The target was a DUF2294 family protein from Bacillaceae: MNETSSEIEIRTLKRDIAQVYNRVNQEFYATGVRSQRVDVYDDRIIIFAKHKRVTAFKALSKNFWELTTYADAALIVEFKIKLKKIVEDVTGMKVISVLKDYDPESEDAVCVVIFDEKIL

The starting binder was an antibody Fv, its heavy (HC) and light (LC) chains each numbered sequentially: VH: QVQLVQSGAEVKKPGASVKVSCKASGYTFTDHDIHWVRQAPGQGLEWIGYIDPDDGEPYYNQKFKNRVTMTRDTSTSTAYMELSRLRSEDTAVYYCARLGTVFSSLPHAFAIWGQGTTLTVSS VL: DIQMTQSPSSLSASVGDRVTITCKASQSLSVLSRRKFNWYQQKPGKAPKLLIYAISKLASGVPSRFSGSGSGTDFTLTISPVQAEDFATYYCQQNSGGISTFGAGTKLELK

The predicted pose of the binder on its target:
């Protein structure tokens, strides 16, 4: 038998957030994540993911690194806006900040969603 | 079309067991938890538990946990609920219901129900 | 454990009336589950039908004469105006991490 009600709520939240992140990633990077981990701490969710860079940006990066650097950053801005809205819709909680970075060489991403109240 | 189709009515004696099936179609079976709810004649809805069909992990209402077993078969997209040591009080209609996901239009609600399986427990 | 106290247990109404059904949680809902609150309609011999999810959102195909509201521990379903097809039993439901709790039901009968 079984997880406590609180443990089940956290597992469900992690599963829901993983699904949302993967779908937003599909929209902006044309692929889902290859792997991800979702952690919950205090008032925030922390998402670690690995996924491919936009193929065109990879192809252009050697000779047009300034353009592709800007394009990667612009994608992150739009991704964060979209993720905030969907996470608020799914959780019913107010998101005060989304922090995100992506390393094209290692293909690692990190994302932190910060709420206006504690989860735990 | 999204559908849950349950096995047919059962008549059992006290002390026996029953196993009810719930076959899913029209969606990816492992994406949605399957819940079981019963309704005794003239009574309200009583939640029994659920199963995550992706990993097969169940969670049971404490009232039933010693008598209920929930399983699934991903190759046939079918969930099962077995209730043992039956009593006359177990006479009810048993429903399966699909929990909406974050990508359904109806998250965290039971929008899709099976047709119900009538169980009669009498000597 | 959260219990849902639904009232009234039954009521009579005429077509055209405004009716309100209430559901009270035994304690404040958790942050993760406070919006996971639903209403169902059930007619004899049929499975329940989802009317309202996320406290106030209409399920697909549900007419706008149904509305839901609530916060904290107090939730309401309102039907205005009542139509002939609305005579049925109504259940509230709260979900908490997959655990589901139903109210005892409210039977709406033709006066």
């Amino acid at each position: 038998m079984n997880e406590t009600s609180s443990e089940i709520e956290i597992r469900t939240l992690k599963r829901d957030i993983a699904q949302v992140y993967n779908r937003v990633n599909q929209e902006f990077y044309a692929t889902g994540v290859r792997s991800q981990r979702v952690d919950v701490y205090d008032d925030r969710i922390i998402i670690f993911a690995k996924h491919k860079r936009v193929t065109a940006f990879k192809a252009l990066s050697k000779n047009f690194w300034e353009l592709t650097t800007y394009a990667d950053a612009a994608l992150i801005v739009e991704f964060k806006i979209k993720l905030k809205k969907i996470v608020e819709d799914v959780t019913g909680m107010k998101v005060i900040s989304v922090l995100k970075d992506y390393d094209p060489e290692s293909e690692d991403a990190v994302c932190v969603v910060i709420f206006d109240e504690k989860i735990l | 079309q999204v559908q849950l189709v349950q096995s047919g009515a059962e008549v059992k004696k006290p002390g026996a067991s029953v196993k009810v099936s719930c076959k899913a179609s029209g969606y990816t079976f492992t994406d949605h938890d399957i819940h079981w709810v019963r309704q005794a004649p003239g009574q309200g809805l009583e939640w029994i538990g659920y199963i995550d069909p992706d990993d097969g992990e169940p969670y049971y209402n404490q009232k039933f946990k010693n008598r209920v077993t929930m399983t699934r078969d991903t190759s046939t997209s079918t969930a099962y609920m077995e209730l043992s040591r039956l009593r006359s009080e177990d006479t009810a209609v048993y429903y399966c219901a699909r929990l909406g996901t974050v990508f359904s239009s109806l998250p965290h609600a039971f929008a899709i129900w099976g047709q119900g399986t009538t169980l009669t427990v009498s000597s | 454990d959260i219990q849902m106290t639904q009232s009234p247990s039954s009521l009579s109404a005429s077509v055209g009336d405004r009716v309100t059904i209430t559901c009270k949680a035994s304690q404040s809902l958790s942050v993760l589950s406070r919006r996971k609150f639903n209403w169902y309609q059930q007619k004899p011999g049929k499975a329940p039908k989802l009317l309202i999810y996320a406290i106030s959102k209409l399920a697909s195909g549900v007419p706008s004469r149904f509305s839901g509201s609530g916060s904290g521990t107090d939730f309401t379903l309102t039907i205005s105006p009542v139509q002939a097809e609305d005579f049925a039993t109504y259940y509230c439901q709260q979900n908490s991490g997959g655990i589901s709790t139903f109210g005892a039901g409210t039977k709406l009968e033709l006066k």

All structures and effects on binding were inferred from computer predictions rather than measured.

The first mutant had isoleucine in place of LC Arg34, which formed a salt bridge with target Glu117. Computed binding went down sharply. No reliable complex emerged, but isoleucine cannot pair with a carboxylate, which may explain the drop.

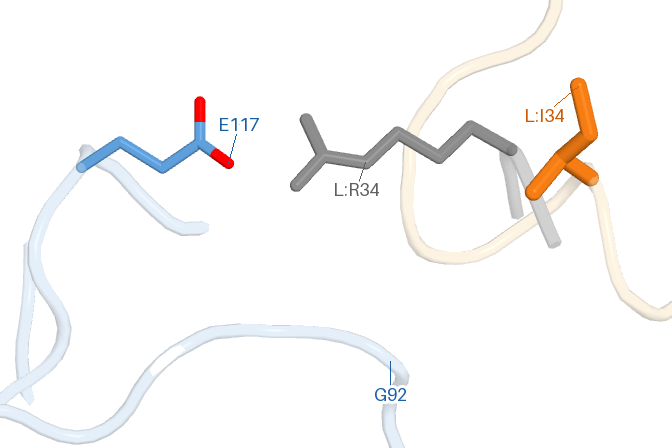
Isoleucine (orange) in place of LC Arg34 (gray), with target Gly92 and Glu117 (blue). Throughout, dashed lines are the polar contacts of just the one model drawn; the text goes by what most predictions agree on, which may be fewer bonds.

Next came glutamate in place of HC Tyr59, which rested against target Ile8, and lysine in place of LC Ser33, which hydrogen-bonded to target Glu9. Predicted binding was greatly reduced, and the pose uncertain. Either a charge beside a hydrophobic residue or a long side chain in serine's space could have been responsible.

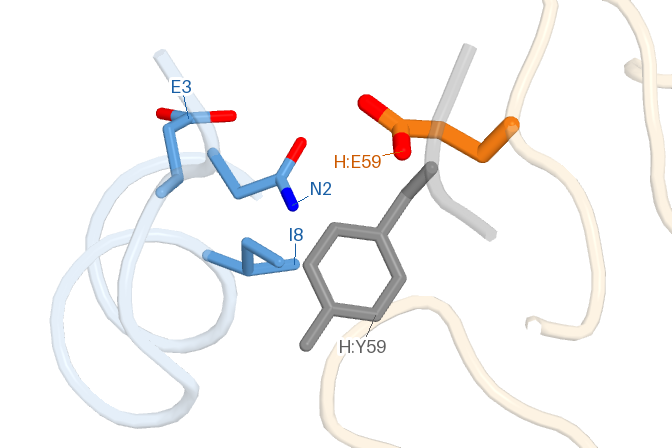
Glutamate in place of HC Tyr59, with target Asn2, Glu3 and Ile8.

Leucine was then tried in place of LC Gly97, which only grazed target Ile8, Glu9 and Thr12. This mutant scored far below the current lead, still the starting design. Its contacts could not be trusted, but there was probably little room against the target helix.

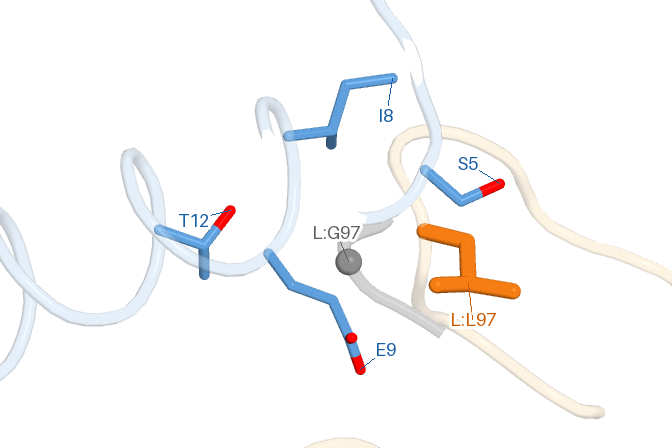
Leucine in place of LC Gly97, with target Ser5, Ile8, Glu9 and Thr12.

Isoleucine in place of that glycine came with asparagine in place of LC Ser30, another hydrogen-bond partner of target Glu9. Computed binding fell steeply, leaving no dependable pose. Crowding again seemed plausible, though asparagine might also have disturbed the hydrogen bond.

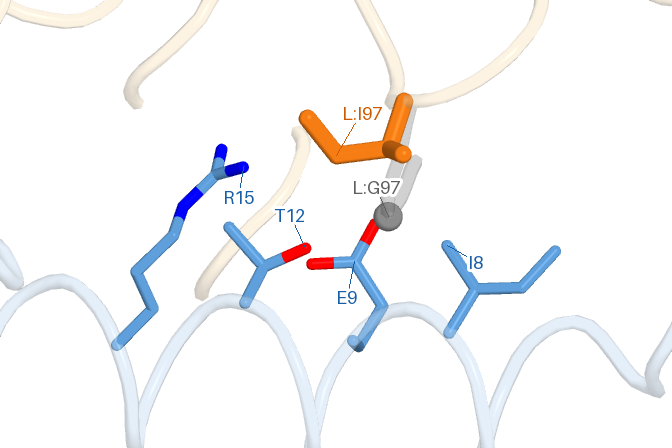
Isoleucine in place of LC Gly97, with target Ile8, Glu9, Thr12 and Arg15.

Another mutant put tyrosine in place of LC Gly97, beside the helix, and glycine in place of LC Ser33, which bonded to target Glu9. Together they were predicted to diminish binding severely. The complex was unresolved, and both added bulk and a missing serine hydroxyl were suspects.

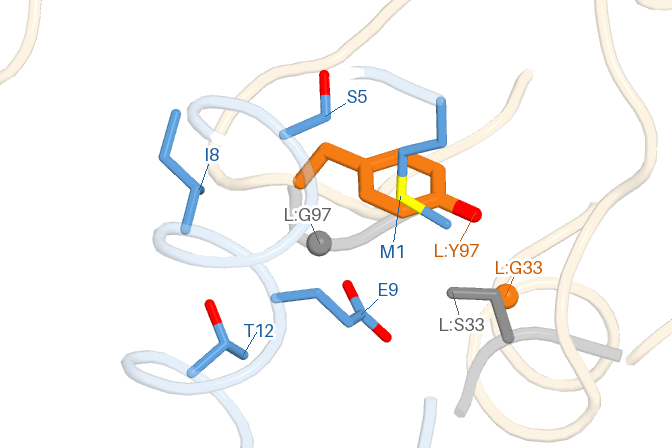
Tyrosine and glycine in place of LC Gly97 and Ser33, with target Ile8, Glu9 and Thr12.

Leucine in place of HC Tyr59, the neighbor of target Ile8, was paired with tyrosine in place of LC Arg34, the partner of target Glu117. The mutant scored far below the current lead and could not be placed reliably. Losing the salt bridge was one possible cause, and losing aromatic packing another.

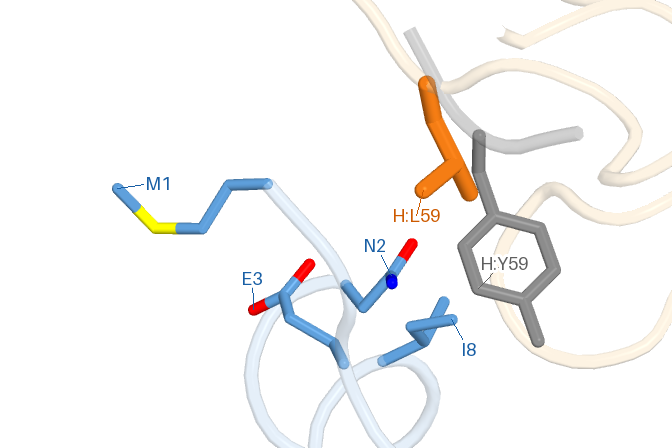
Leucine in place of HC Tyr59, with target Met1, Asn2, Glu3 and Ile8.

Then came serine in place of HC Asp52, which bridged to target Arg11 and Arg15, and aspartate in place of LC Ser33, beside target Glu9. Predicted binding was heavily reduced. Although the geometry was uncertain, the edits presumably removed one attraction and set two negative charges together.

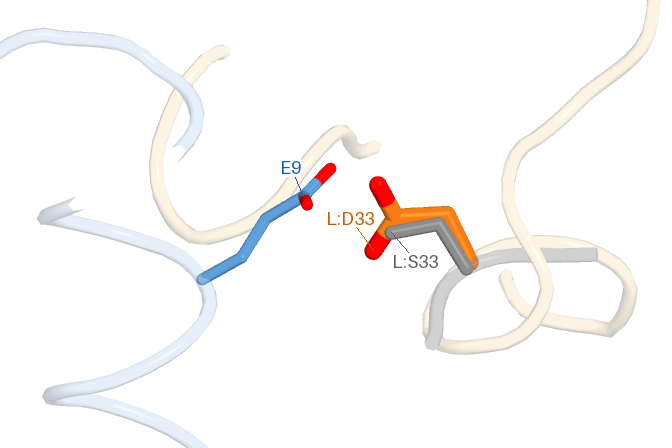
Aspartate in place of LC Ser33, with target Glu9.

Aspartates went in place of LC Ser96, which hydrogen-bonded to target Ser5 and Glu9, and LC Gly98, which brushed target Ile8. Computed binding went far down, with no convincing pose. Repulsion from target Glu9 was a likely contributor.

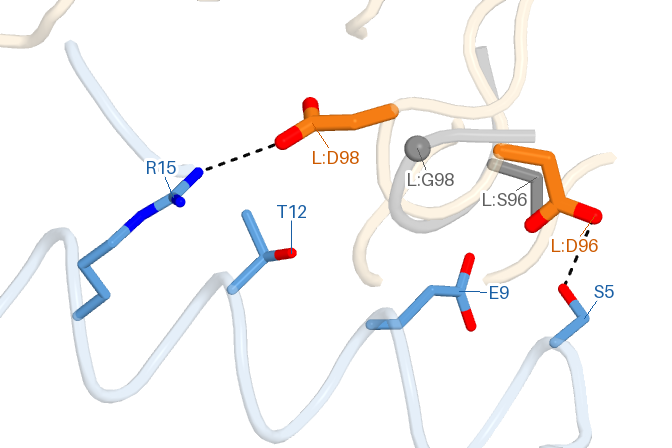
Aspartates in place of LC Ser96 and Gly98, with target Ser5, Glu9, Thr12 and Arg15.

Tyrosine in place of HC Asp33 and aspartate in place of LC Arg34 changed the salt-bridge partners of target Arg15 and Glu117, respectively. A large reduction in predicted binding followed. The new contacts were unclear, but neither replacement could supply the original charge.

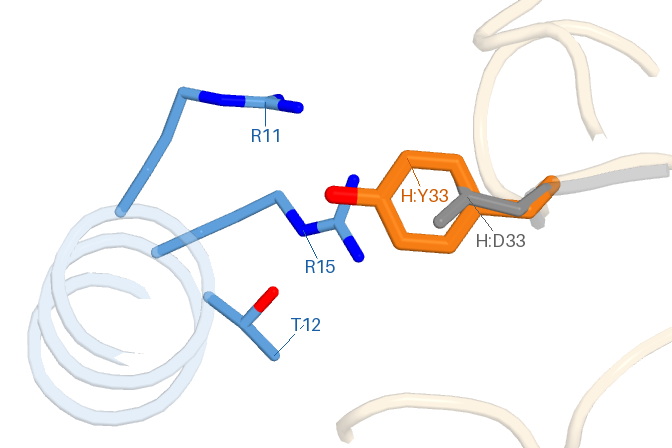
Tyrosine in place of HC Asp33, overlaid on the earlier pose, with target Arg11, Thr12 and Arg15.

Tyrosine in place of HC Phe103, which lay against target Gln19, Val20 and Arg23, accompanied serine in place of LC Arg34, opposite target Glu117. This mutant scored below the current lead, its placement doubtful. Every mutant lacking that arginine had fared worse, suggesting its charge mattered, although tyrosine's hydroxyl could also have hurt.

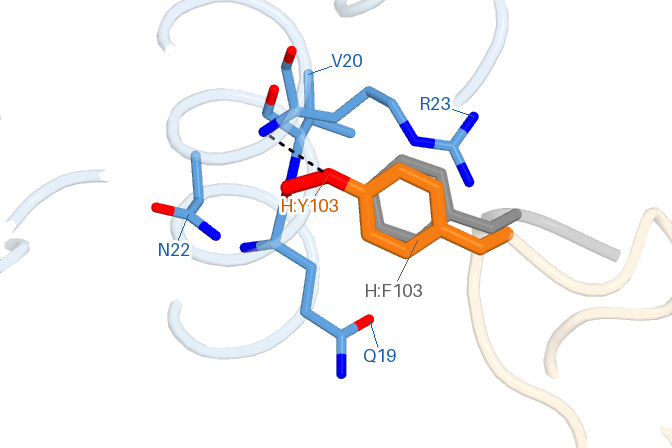
Tyrosine in place of HC Phe103, with target Gln19, Val20 and Arg23.

Next, phenylalanine went in place of HC Val102, which touched target Asp16 and Val90, and arginine in place of HC Pro107, which had no consistent target contact. Predicted binding was improved, making this the current lead. Phenylalanine lay against target Gln19 and Arg23, while arginine met target Val90, formed a salt bridge with Asp16 and hydrogen-bonded to Gln19.

Elsewhere, HC Asp31 paired with target Arg23, HC Phe103 reached target Ile86, and HC His108 bonded to the backbone of target Val90, although HC Tyr50 lost its bond to target Arg11. Broader coverage by the third HC binding loop probably helped, but neither edit could be credited alone.

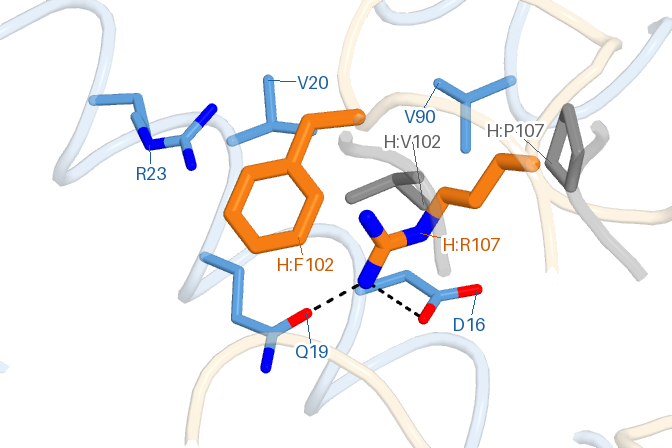
Phenylalanine and arginine in place of HC Val102 and Pro107, with target Asp16, Gln19, Arg23 and Val90.

Leucine followed in place of the new HC Phe102, against target Gln19 and Arg23. Computed binding went up, and the edit was kept. Leucine touched the same residues, while HC Arg107 came near the like charge of target Arg15, so the contacts did not explain the gain.

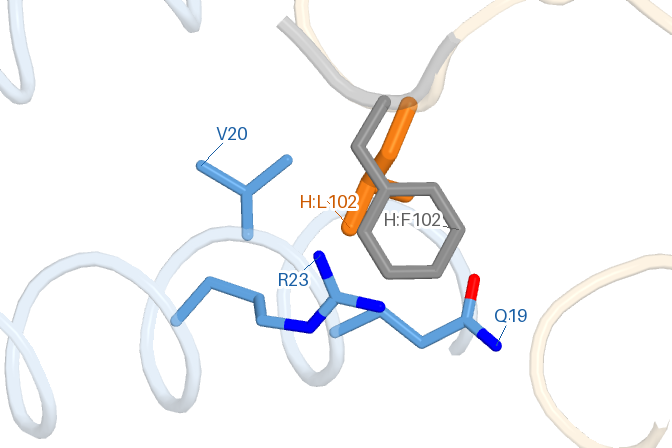
Leucine in place of HC Phe102, with target Gln19, Val20 and Arg23.

Proline in place of LC Val31, which contacted target Met93 and Glu117, came with asparagine in place of LC Arg35, which leaned on target Gly92. Predicted binding was essentially unchanged, and the current lead stayed. Both positions kept their contacts, proline added target Ile119, and LC Leu32 reached target Met93. The extra packing either mattered little or was offset.

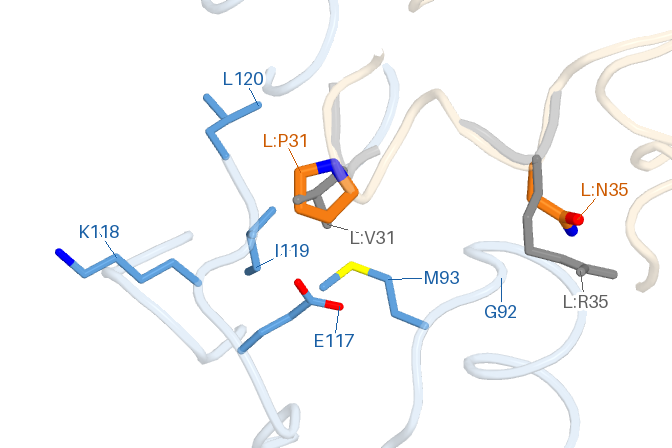
Proline and asparagine in place of LC Val31 and Arg35, with target Gly92, Met93, Glu117 and Ile119.

Proline in place of LC Val31 was also combined with lysine in place of HC Ser105, whose backbone hydrogen-bonded to that of target Asp89. The pair was predicted to boost binding and joined the current lead. Lysine made no lasting contact, whereas proline nestled against target Met93, Glu117, Ile119 and Leu120.

HC Leu102 added target Asp16 and Val90, and HC Arg107 bonded to the backbone of target Asp89 and left Arg15. These shifts may have outweighed HC Asp31 and Phe103 losing target Arg23 and Ile86, respectively, though neither edit was tested alone.

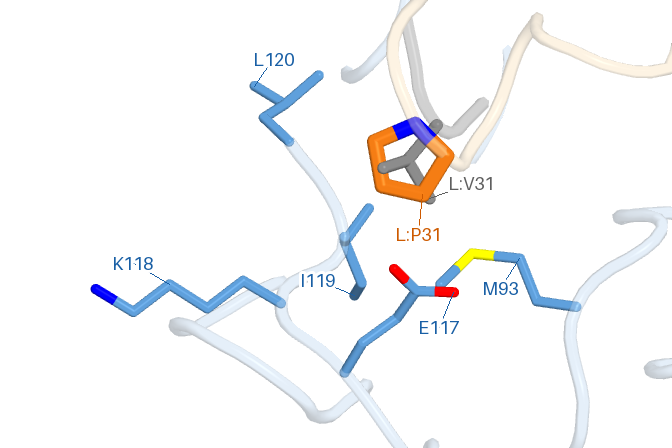
Proline in place of LC Val31, with target Met93, Glu117, Ile119 and Leu120.

Tryptophan in place of HC Asp33, the partner of target Arg15, came with lysine in place of LC Ser33, bonded to target Glu9. Computed binding went down sharply. Tryptophan only skimmed target Thr12 and Arg15, and lysine touched target Glu9 without forming a salt bridge. Contacts also shifted around HC Leu102 and Arg107, but the lost polar bonds seemed the likelier cause.

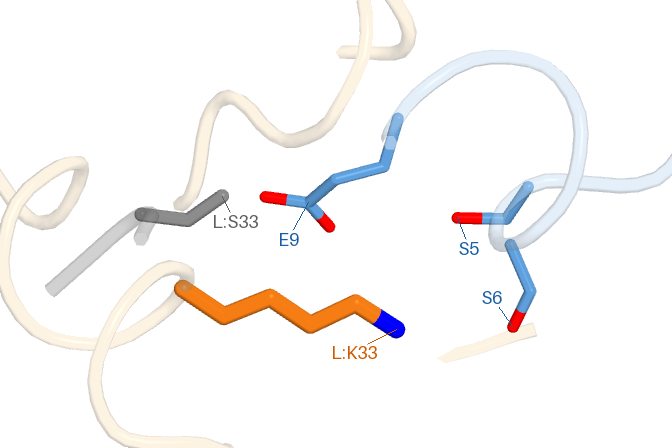
Lysine in place of LC Ser33, with target Ser5, Ser6 and Glu9.

The best design carried HC Leu102, Lys105 and Arg107 with LC Pro31, and scored far above the start in predicted binding: VH: QVQLVQSGAEVKKPGASVKVSCKASGYTFTDHDIHWVRQAPGQGLEWIGYIDPDDGEPYYNQKFKNRVTMTRDTSTSTAYMELSRLRSEDTAVYYCARLGTLFSKLRHAFAIWGQGTTLTVSS VL: DIQMTQSPSSLSASVGDRVTITCKASQSLSPLSRRKFNWYQQKPGKAPKLLIYAISKLASGVPSRFSGSGSGTDFTLTISPVQAEDFATYYCQQNSGGISTFGAGTKLELK

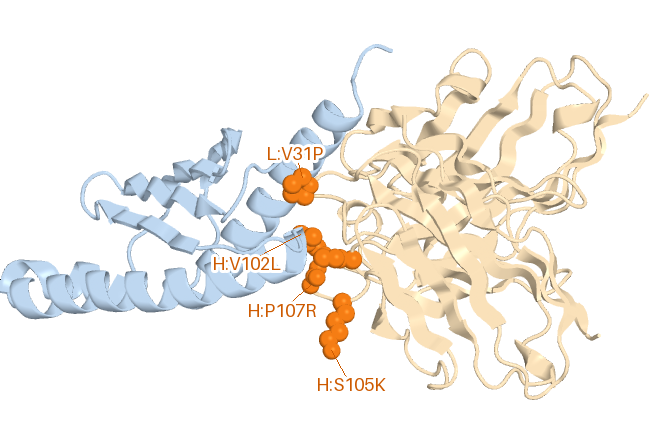
The final complex, target pale blue and binder pale orange, with changed side chains as orange spheres.

Overall, the predictions favored acids at HC 33 and 52 facing target Arg15, arginine at LC 34 facing target Glu117, and small hydrogen-bond donors at LC 30, 33 and 96 around target Glu9. Packing came from HC Tyr59 on target Ile8, HC Leu102 and Phe103 along the target helix from Asp16 to Arg23, and LC Pro31 and Leu32 near target Met93 and Ile119. HC Arg107 and His108 supplied hydrogen bonds to the target backbone at Asp89 and Val90. Although much of the evidence came from paired edits, the predictions favored avoiding bulk at LC 97, acids or lysine beside target Glu9, and loss of the salt bridges to target Arg15 and Glu117.